# Lab notebook: a two-helix minibinder on a transposase

The target is a transposase from *Gilvimarinus*, or possibly one domain of it; transposases are enzymes that move segments of DNA. The site is made of helices and a short loop, and it poses a mixed problem: a stripe of greasy side chains with acidic and basic residues set along it. A binder must cover the grease without leaving the charges unpartnered.

Target sequence: MDAIPVGLPTKPKKRNHYTCELKQHTLALLEDGLTPAQVAKQTGVRESNIYRWRREFMAQSVAAMDELQRELKRLRQENTALKNRLKALQQAPA

The binder is a 65-residue minibinder whose two helices both face the target.

Starting design, the first working design: SEERRRRKDMYSSRLMALGTKVLKLRDILRDLRKRGDYEGAAEVEAALVTLFSEFSSTLKDLKSV

Modelled complex:
Amino acid sequence: MDAIPVGLPTKPKKRNHYTCELKQHTLALLEDGLTPAQVAKQTGVRESNIYRWRREFMAQSVAAMDELQRELKRLRQENTALKNRLKALQQAPA
Amino acid sequence: SEERRRRKDMYSSRLMALGTKVLKLRDILRDLRKRGDYEGAAEVEAALVTLFSEFSSTLKDLKSV
């Protein structure tokens, strides 16, 4: 029997969990067009953190896009090669 | 300047919206492939290619401000 998670609820891990939700809210406001200064005023988050979080999100997005582009290119090339091999086998003399 | 800052913020907001869509479609694509729904995966892949173009164009605009 694996260890049962601590059965008694403790105070939520505010810092880690709370920061994630606040960060997501902040990024959503930036997506809506609010400036970092406006977001700082509305949320109480320091403006320097908002610039840092925007920068981090942009880097994450670029990295994900680059990885996806390479993956899709590889799959397209593999599909084309397999189609060409299948076509050649189907056309081989008996 | 303030106008240069405003243009950078506008492009940054647009890039964030596009980035959110890319990350969502990435997760959907992974789920579709895991389930073997390759027709659905192909549709999401086509949408991602369009988003990559829009993202790249907008990023170029931001860098030129």
């Amino acid at each position: 029997m694996d260890a049962i998670p601590v059965g008694l609820p403790t105070k939520p891990k505010k810092r880690n969990h709370y920061t994630c939700e606040l960060k997501q809210h902040t990024l959503a406001l930036l997506e809506d067009g609010l400036t970092p200064a406006q977001v700082a005023k509305q949320t109480g988050v320091r403006e320097s953190n908002i610039y840092r979080w925007r920068r981090e999100f942009m880097a994450q997005s670029v990295a994900a896009m680059d990885e996806l582009q390479r993956e899709l290119k590889r799959l397209r090339q593999e599909n084309t090669a397999l189609k060409n091999r299948l076509k050649a086998l189907q056309q081989a003399p008996a | 300047s303030e106008e240069r800052r405003r243009r950078k913020d506008m492009y940054s907001s647009r890039l964030m919206a596009l980035g959110t869509k890319v990350l969502k479609l990435r997760d959907i694509l992974r789920d579709l492939r895991k389930r073997g729904d390759y027709e659905g995966a192909a549709e999401v892949e086509a949408a991602l290619v369009t988003l990559f173009s829009e993202f790249s164009s907008t990023l170029k605009d931001l860098k030129s401000v």

Everything here, structures and outcomes alike, is computed by a model that judges the interface; nothing has been measured in a laboratory.

On the target, the greasy stripe includes L27, L30, F57, M58, M65, L68, L72 and L75. The charges near it are E31, R54, E71 and R76. In the starting model, binder M16 sits among L27, L30 and F57, binder F52 and F55 cover the stretch from M58 to L72, and binder D9 forms a salt bridge with target R54.

## 1. M16H + F52L

Two replacements arrive together. M16, on helix 1, nestles against target L27, L30, E31, R54 and F57. F52, on helix 2, lies over target M65, L68, Q69 and L72.

M16H + F52L yields a binder that, compared with the working design, is predicted to grip the target far less firmly. The working design stays as it was.

H16 keeps most of its neighbors but loses R54, and L52 no longer reaches L72. Elsewhere, binder T20 gives up its hydrogen bond to target E31, and binder R33 its salt bridge with target E71. A likely reason is that a polar ring and a smaller side chain fill greasy space less well, though the pair cannot be split here.

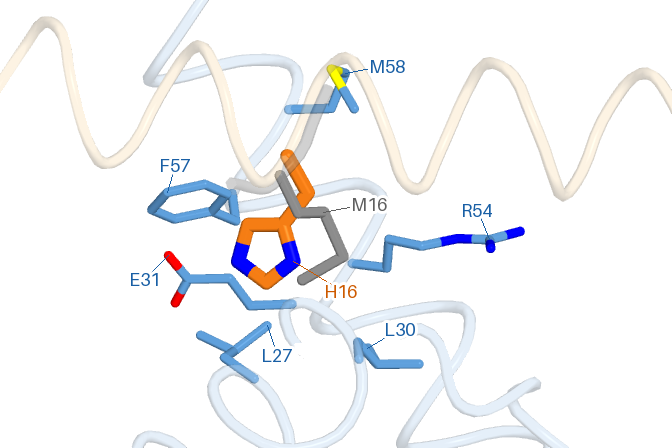
Close-up of M16H, with the old side chain in gray, the new one in orange and target residues L27, L30, E31, R54, F57 and M58 in blue. Each close-up shows one of several predicted models, with close polar atoms joined by dashes; the text counts only contacts that most of the models share.

## 2. R5E

R5 lies near the start of helix 1, where it makes a hydrogen bond to target Y51. The replacement swaps its positive charge for a negative one.

Carrying R5E, the binder is predicted to be essentially unchanged in binding relative to the working design, which is retained.

E5 has no lasting contact with the target. The lost hydrogen bond was probably worth little to the predicted interface.

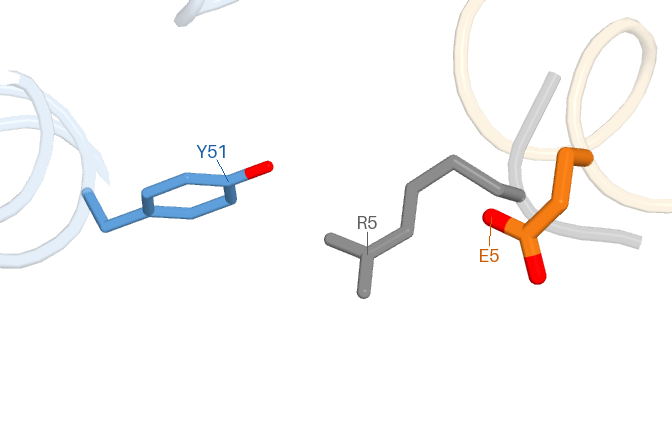
Close-up of R5E, with target residue Y51.

## 3. M16K

This variant changes M16 alone. The methionine touches target L27, L30, E31, R54 and F57, and lysine puts a positive charge at the end of a flexible chain in its place.

As a result of M16K, much of the predicted affinity toward the target is lost. The replacement is not kept.

The model does not settle on a trustworthy placement for this variant, so its new contacts cannot be read. The likely trouble is the charge, which is costly to bury among leucines and a phenylalanine.

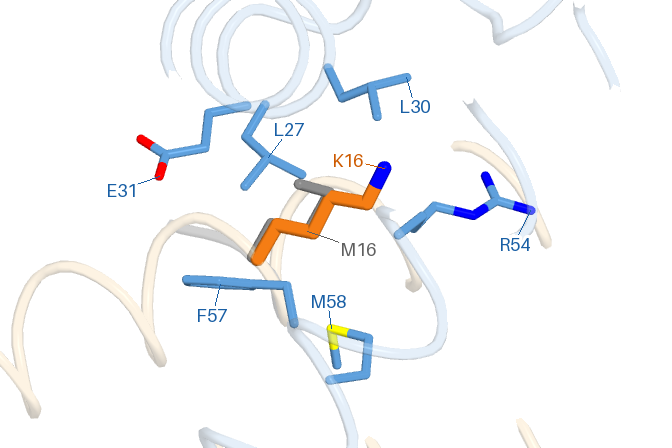
Close-up of M16K, laid onto the earlier design's pose, with target residues L27, L30, E31, R54, F57 and M58.

## 4. D9E + F52Q

D9, on helix 1, forms the salt bridge with target R54, and glutamate lengthens it while keeping the charge. F52, on helix 2, covers target M65, L68, Q69 and L72, and glutamine trades its aromatic ring for a polar amide.

It is D9E + F52Q that is being evaluated, and the resulting binder is predicted to be a far looser binder of the target than the working design, which stands.

E9 still pairs with R54, while Q52 keeps only M65. Binder S12 also loses R54, and binder R26 loses L68. The contacts point toward the missing ring, since a polar amide suits a greasy patch poorly, but no variant here tests either replacement alone.

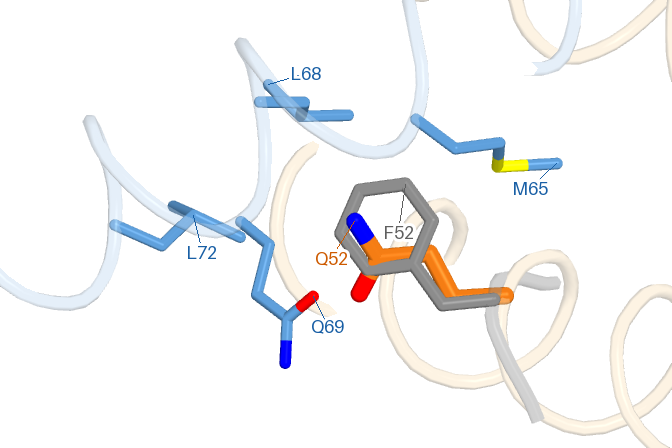
Close-up of F52Q, with target residues M65, L68, Q69 and L72.

## 5. E45H

E45 sits on helix 2 and rests against target L72. Histidine removes its negative charge and adds a ring.

Honestly, the E45H mutant looks like a step backward in the predictions. The working design does not change.

H45 still touches L72, so the direct contact survives. The losses are among its neighbors: binder R26 and F52 both come away from target L68, and binder F55 from M58. The ring probably fits less comfortably here, at the expense of the greasy contacts around it.

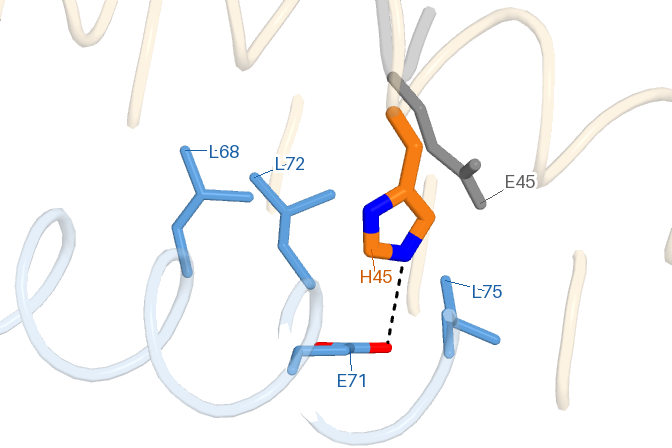
Close-up of E45H, with target residues L68, E71, L72 and L75.

## 6. G19A

G19 is on helix 1, close to target F57 and S61 but making only marginal contact with them. Alanine adds a single methyl group.

The G19A change seems to help, by a plain margin in the predictions. It is carried forward, and the working design now has A19.

A19 itself still makes only light contact, now with M65 as well as F57 and S61. Around it, binder M16 gains target M58, while binder L23 leaves F57 for S61 and A64. One plausible reason is that alanine favors a helix more than glycine does, and its methyl adds a little nonpolar surface.

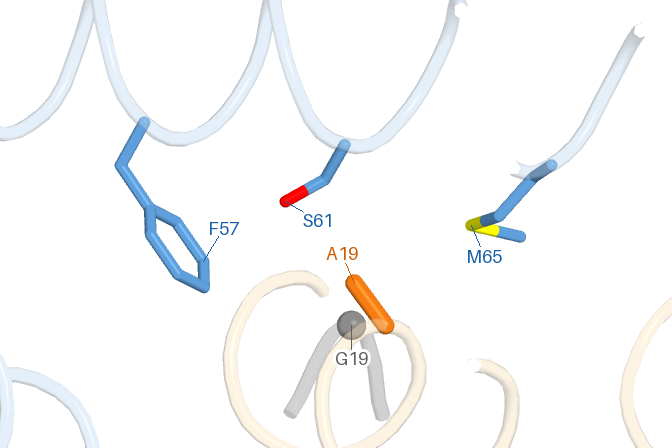
Close-up of G19A, with target residues F57, S61 and M65.

## 7. S12F + L48I

S12, on helix 1, lies against target R54; phenylalanine makes it large and aromatic. L48, on helix 2, touches target L68 and L72; isoleucine keeps it greasy but changes its shape.

S12F + L48I yields a binder that, compared with the working design, is predicted to grip the target about as firmly. Neither replacement is kept.

F12 holds R54 and adds M58, whereas I48 keeps L68 and drops L72. Binder A19 gains M65, but M16 loses M58 and L23 loses S61. Gains and losses may simply offset each other, and the pair hides what each replacement does.

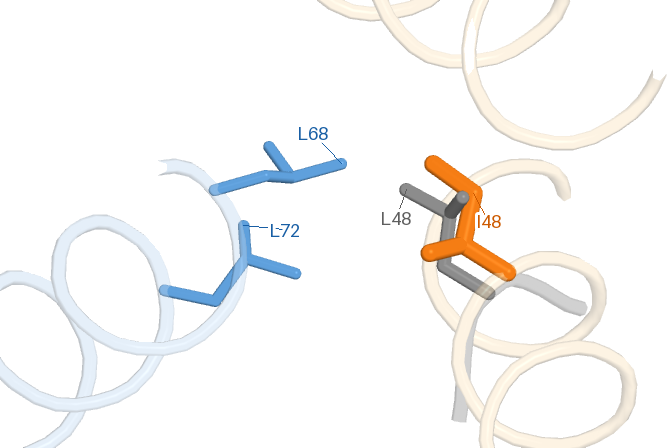
Close-up of L48I, with target residues L68 and L72.

## 8. R5E

The charge reversal at position 5 returns, this time in the background that carries A19. R5 again starts with a hydrogen bond to target Y51.

Carrying R5E, the binder is again predicted to be about unchanged in binding relative to the working design, which keeps its arginine.

E5 again finds no steady partner on the target. Two backgrounds now agree that this edge contact contributes little, probably because it lies away from the greasy core.

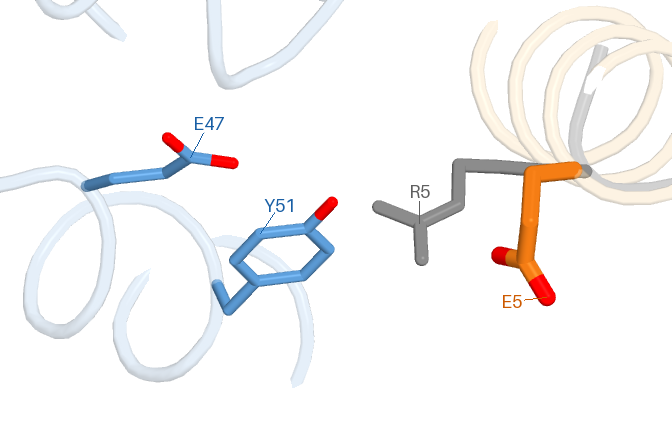
Close-up of R5E, with target residues E47 and Y51.

## 9. D31A

D31 is on helix 1 and has no steady contact with the target. Alanine removes its charge and most of its side chain.

As a result of D31A, predicted affinity toward the target is neither clearly gained nor lost. The working design keeps D31.

A31 has no steady contact either, and no other contact changes. A side chain that does not meet the target has little direct means of altering the interface.

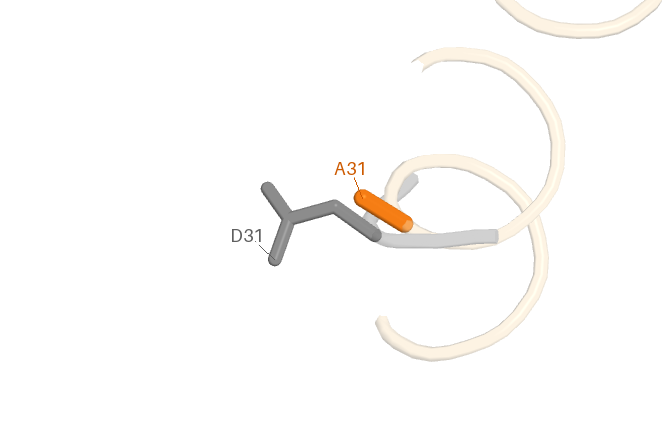
Close-up of D31A, where no target residue is close enough to be drawn.

## 10. L15Y

L15, on helix 1, rests on target M58. Tyrosine brings a larger ring with a hydroxyl group.

It is L15Y that is being evaluated, and the resulting binder is predicted to be a looser binder of the target than the working design, which remains in place.

Y15 makes more contacts of its own than leucine did: it touches M58 and S61 and hydrogen-bonds to S61 and to the backbone of M58. Meanwhile, binder M16 loses M58, and L23 loses both S61 and A64. The bulkier side chain may be displacing its neighbors, at a cost its new hydrogen bonds do not repay.

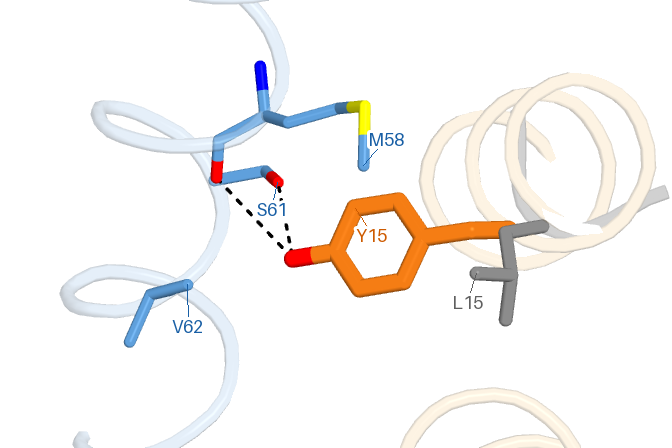
Close-up of L15Y, with target residues M58, S61 and V62.

## 11. L15A + F55H

L15 contacts target M58, and alanine cuts it back to a methyl. F55, on helix 2, covers target M58, V62 and M65, and histidine makes that ring more polar.

Honestly, the L15A + F55H mutant looks like a wash in the predictions. The working design carries on without either replacement.

A15 only grazes M58, and H55 keeps M65 alone. Binder L23 also loses S61 and A64, while F52 gains L72. That is a net loss of greasy contact, so the contacts do not explain why the prediction holds steady.

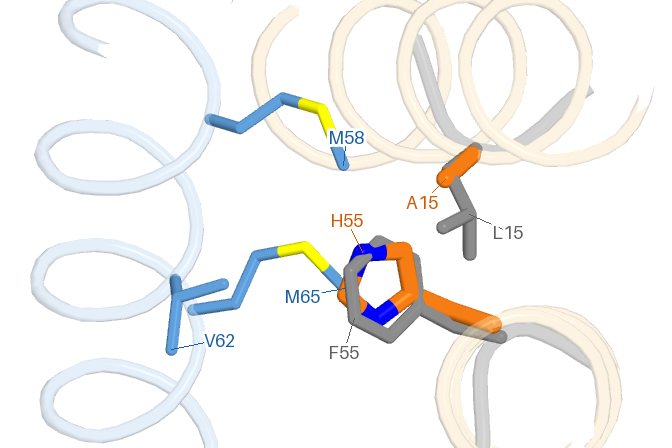
Close-up of F55H and L15A, with target residues M58, V62 and M65.

## 12. S12Y + S56A

S12 sits against target R54, and tyrosine gives it a large aromatic ring. S56, on helix 2, has no steady contact with the target, and alanine removes its hydroxyl.

The S12Y + S56A change seems to do nothing of note to predicted binding. Neither replacement is adopted.

Y12 keeps R54 and adds M58, while A56 still meets nothing on the target. Binder M16 loses M58, and L23 loses S61 and A64. The added aromatic contact may make up for those losses, though the two replacements are not separated.

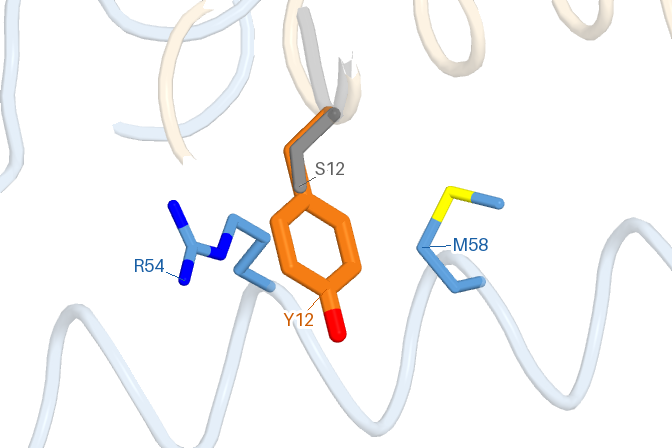
Close-up of S12Y, with target residues R54 and M58.

## 13. V22P

V22 lies in the middle of helix 1 and touches target M65. Proline is also nonpolar, but its side chain closes back onto the backbone.

V22P yields a binder that, compared with the working design, is predicted to grip the target far less firmly. Valine stays.

P22 still touches M65, so the local contact is no guide. Binder M16 loses M58 and L23 loses S61 and A64, the same losses seen with S12Y + S56A, where the prediction held. The more likely cause is the helix itself, which proline disrupts because it lacks a backbone hydrogen to donate.

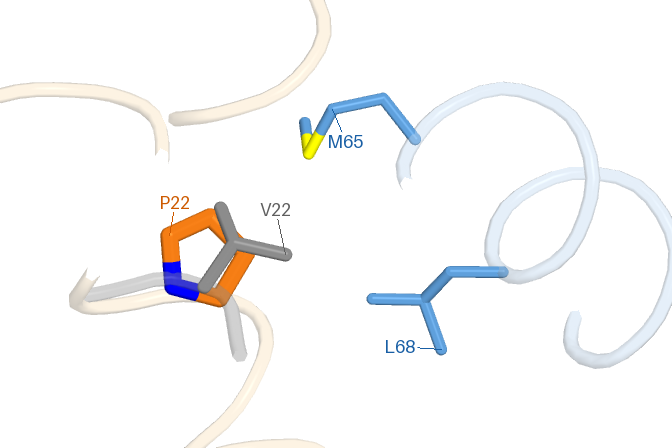
Close-up of V22P, with target residues M65 and L68.

## 14. L48W

L48, on helix 2, touches target L68 and L72. Tryptophan offers a much larger aromatic surface.

Carrying L48W, the binder is predicted to be impaired in binding relative to the working design, which keeps its leucine.

W48 holds both L68 and L72. Binder R33 gains target L75 and a salt bridge with E78, and F52 gains L72, but L23 loses S61 and A64, and F55 loses M58. The list of contacts is mixed and does not settle the matter; crowding by the larger ring is a reasonable guess.

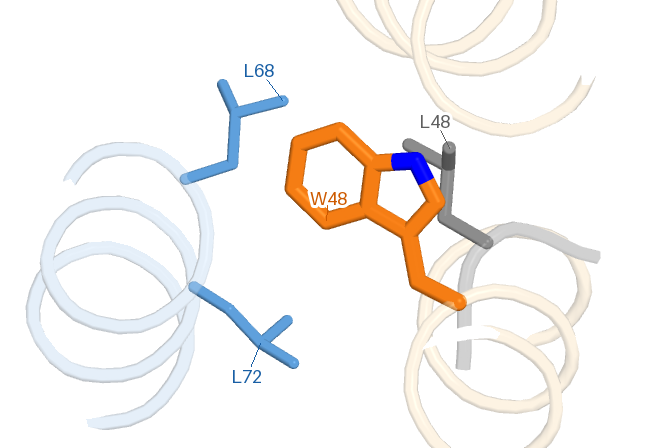
Close-up of L48W, with target residues L68 and L72.

## 15. R26Y + R33L

R26, on helix 1, lies along target L68. R33, further down the same helix, makes only slight contact with target E71, L72 and L75. The replacements take away both positive charges.

As a result of R26Y + R33L, predicted affinity toward the target is lost, and both arginines remain.

Y26 touches L68 and E71 and hydrogen-bonds to E71, while L33 rests on L75. Binder M16 and L23 lose their contacts with M58, S61 and A64. Losing positive charge near acidic E71 may outweigh the local gains, but the variant cannot say which arginine matters more.

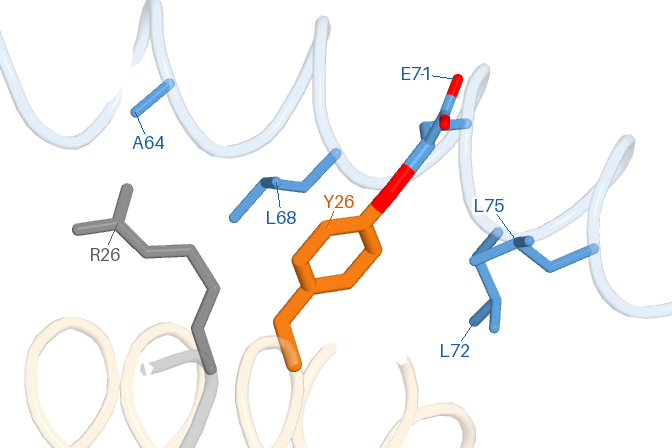
Close-up of R26Y, with target residues A64, L68, E71, L72 and L75.

## 16. V22I + L29F

V22 touches target M65, and isoleucine extends it by one carbon. L29, also on helix 1, makes only slight contact with target L72, and phenylalanine replaces it with an aromatic ring.

It is V22I + L29F that is being evaluated, and the resulting binder is predicted to be a tighter binder of the target than the working design. Both replacements are carried forward.

I22 keeps M65, and F29 now sits against L72 and L75. Binder A19 and L23 also gain M65, and R33 gains L75. Extra nonpolar surface over a greasy stretch is the likely benefit, though the pair does not reveal how it is shared.

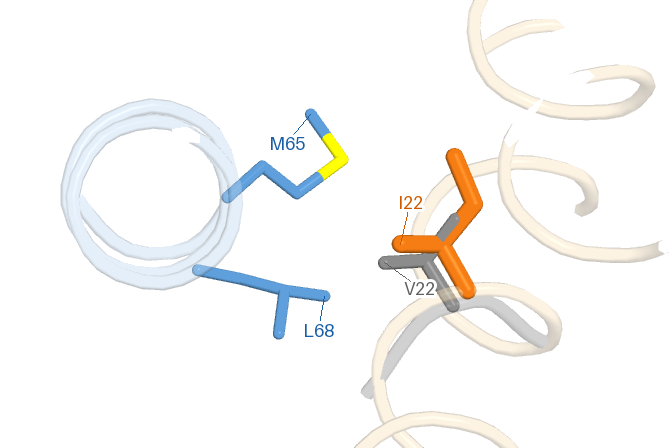
Close-up of V22I, with target residues M65 and L68.

## 17. I22W

I22, newly in place, touches target M65. Tryptophan is greasy too, but far larger.

Honestly, the I22W mutant looks like a step backward in the predictions. Isoleucine stays.

W22 reaches S61, A64 and M65, more than isoleucine does. Binder D9, however, loses P36, M16 loses M58, and A19 exchanges M65 for F57. The ring is probably too bulky for this spot, gaining contact locally while disturbing the rest of helix 1.

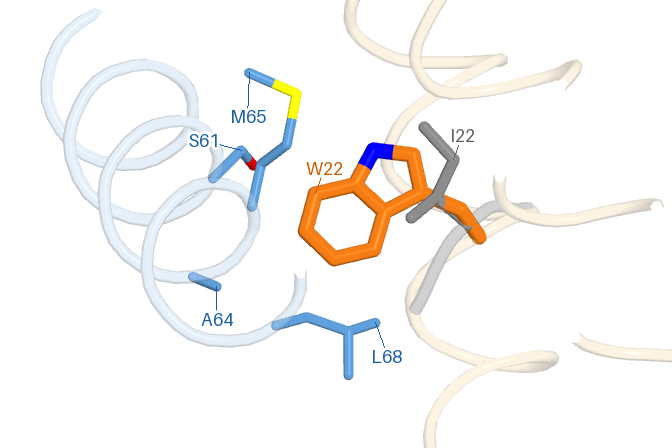
Close-up of I22W, with target residues S61, A64, M65 and L68.

## 18. R33I

R33, toward the end of helix 1, now lies against target L75. Isoleucine is shorter and uncharged.

The R33I change seems to hurt predicted binding, and the working design keeps R33.

I33 has no steady contact with the target. Binder M16 loses M58, L23 loses S61, and A19 again moves from M65 to F57. Isoleucine lacks both the length and the positive charge of arginine, and either could account for the decline.

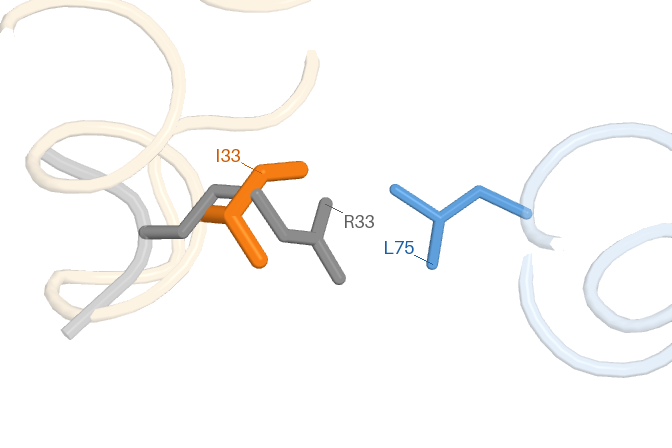
Close-up of R33I, with target residue L75.

## 19. L15F + T20V

L15 contacts target M58, and phenylalanine enlarges it. T20, on helix 1, touches target E31 and hydrogen-bonds to it, and valine has a similar shape but no hydroxyl.

L15F + T20V yields a binder that, compared with the working design, is predicted to grip the target less firmly. Neither replacement is kept.

F15 spreads over M58, S61 and V62, and V20 still touches E31 but without the hydrogen bond. Binder S12 and L62 gain M58, while D9 loses P36, M16 loses M58 and A19 loses M65. An acidic residue left without its polar partner is a plausible cost, but the larger ring at position 15 may contribute as well.

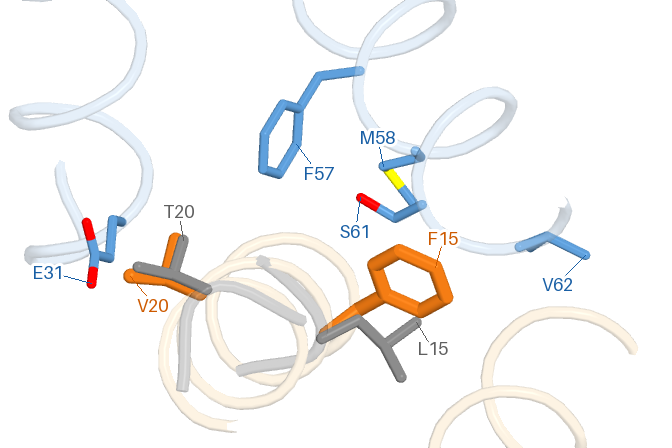
Close-up of L15F and T20V, with target residues E31, F57, M58, S61 and V62.

## The design that stands

The best design carries G19A, V22I and L29F, and its binding is predicted to be far better than that of the starting design.

Final design: SEERRRRKDMYSSRLMALATKILKLRDIFRDLRKRGDYEGAAEVEAALVTLFSEFSSTLKDLKSV

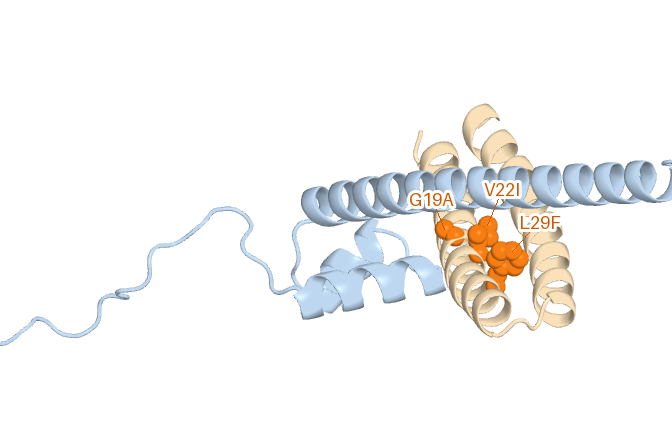
The whole final complex, with the target in pale blue, the binder in pale orange and the side chains that differ from the start as orange spheres.

## What this target wants from a binder

The predictions favor a binder whose first helix lays a continuous nonpolar face along the target, with polar and charged residues at its margins. Position 16 is the clearest anchor. Methionine reaches L27, L30, F57 and M58; lysine alone is predicted to be very costly, and histidine, tested beside F52L, also fares badly. This pocket calls for a long, uncharged, greasy side chain.

Further along helix 1, position 19 favors alanine over glycine. Position 22 wants a compact aliphatic residue against M65: proline and tryptophan both weaken the prediction, while isoleucine belongs to a pair that improves it. Phenylalanine at position 29, the other half of that pair, covers L72 and L75. At position 15, leucine is the safe choice. Tyrosine is worse, phenylalanine is worse alongside T20V, and alanine is tolerated alongside F55H.

On helix 2, the predictions favor leucine over tryptophan at position 48, and glutamate over histidine at position 45, where the final model also pairs it with R76. Phenylalanine at position 52 covers M65, L68 and Q69. Both variants that replace it fall far behind, but each carries a second change, so its importance is likely rather than shown.

The charges need suitable partners. D9 faces R54, T20 hydrogen-bonds to E31, and R30 forms a salt bridge with E71 in the final model. Arginine at position 33 is worth keeping, since isoleucine alone weakens the prediction. The case for T20 is weaker, because its replacement was tested only with another.

Other positions leave room. R5 and D31 can change with little predicted effect, and position 12 accepts large aromatics in the combinations tried. The main things to avoid are charge in the pocket around position 16, proline within helix 1, and oversized rings at positions 22 and 48. A new side chain can touch more of the target and still weaken the predicted whole if its neighbors lose their places.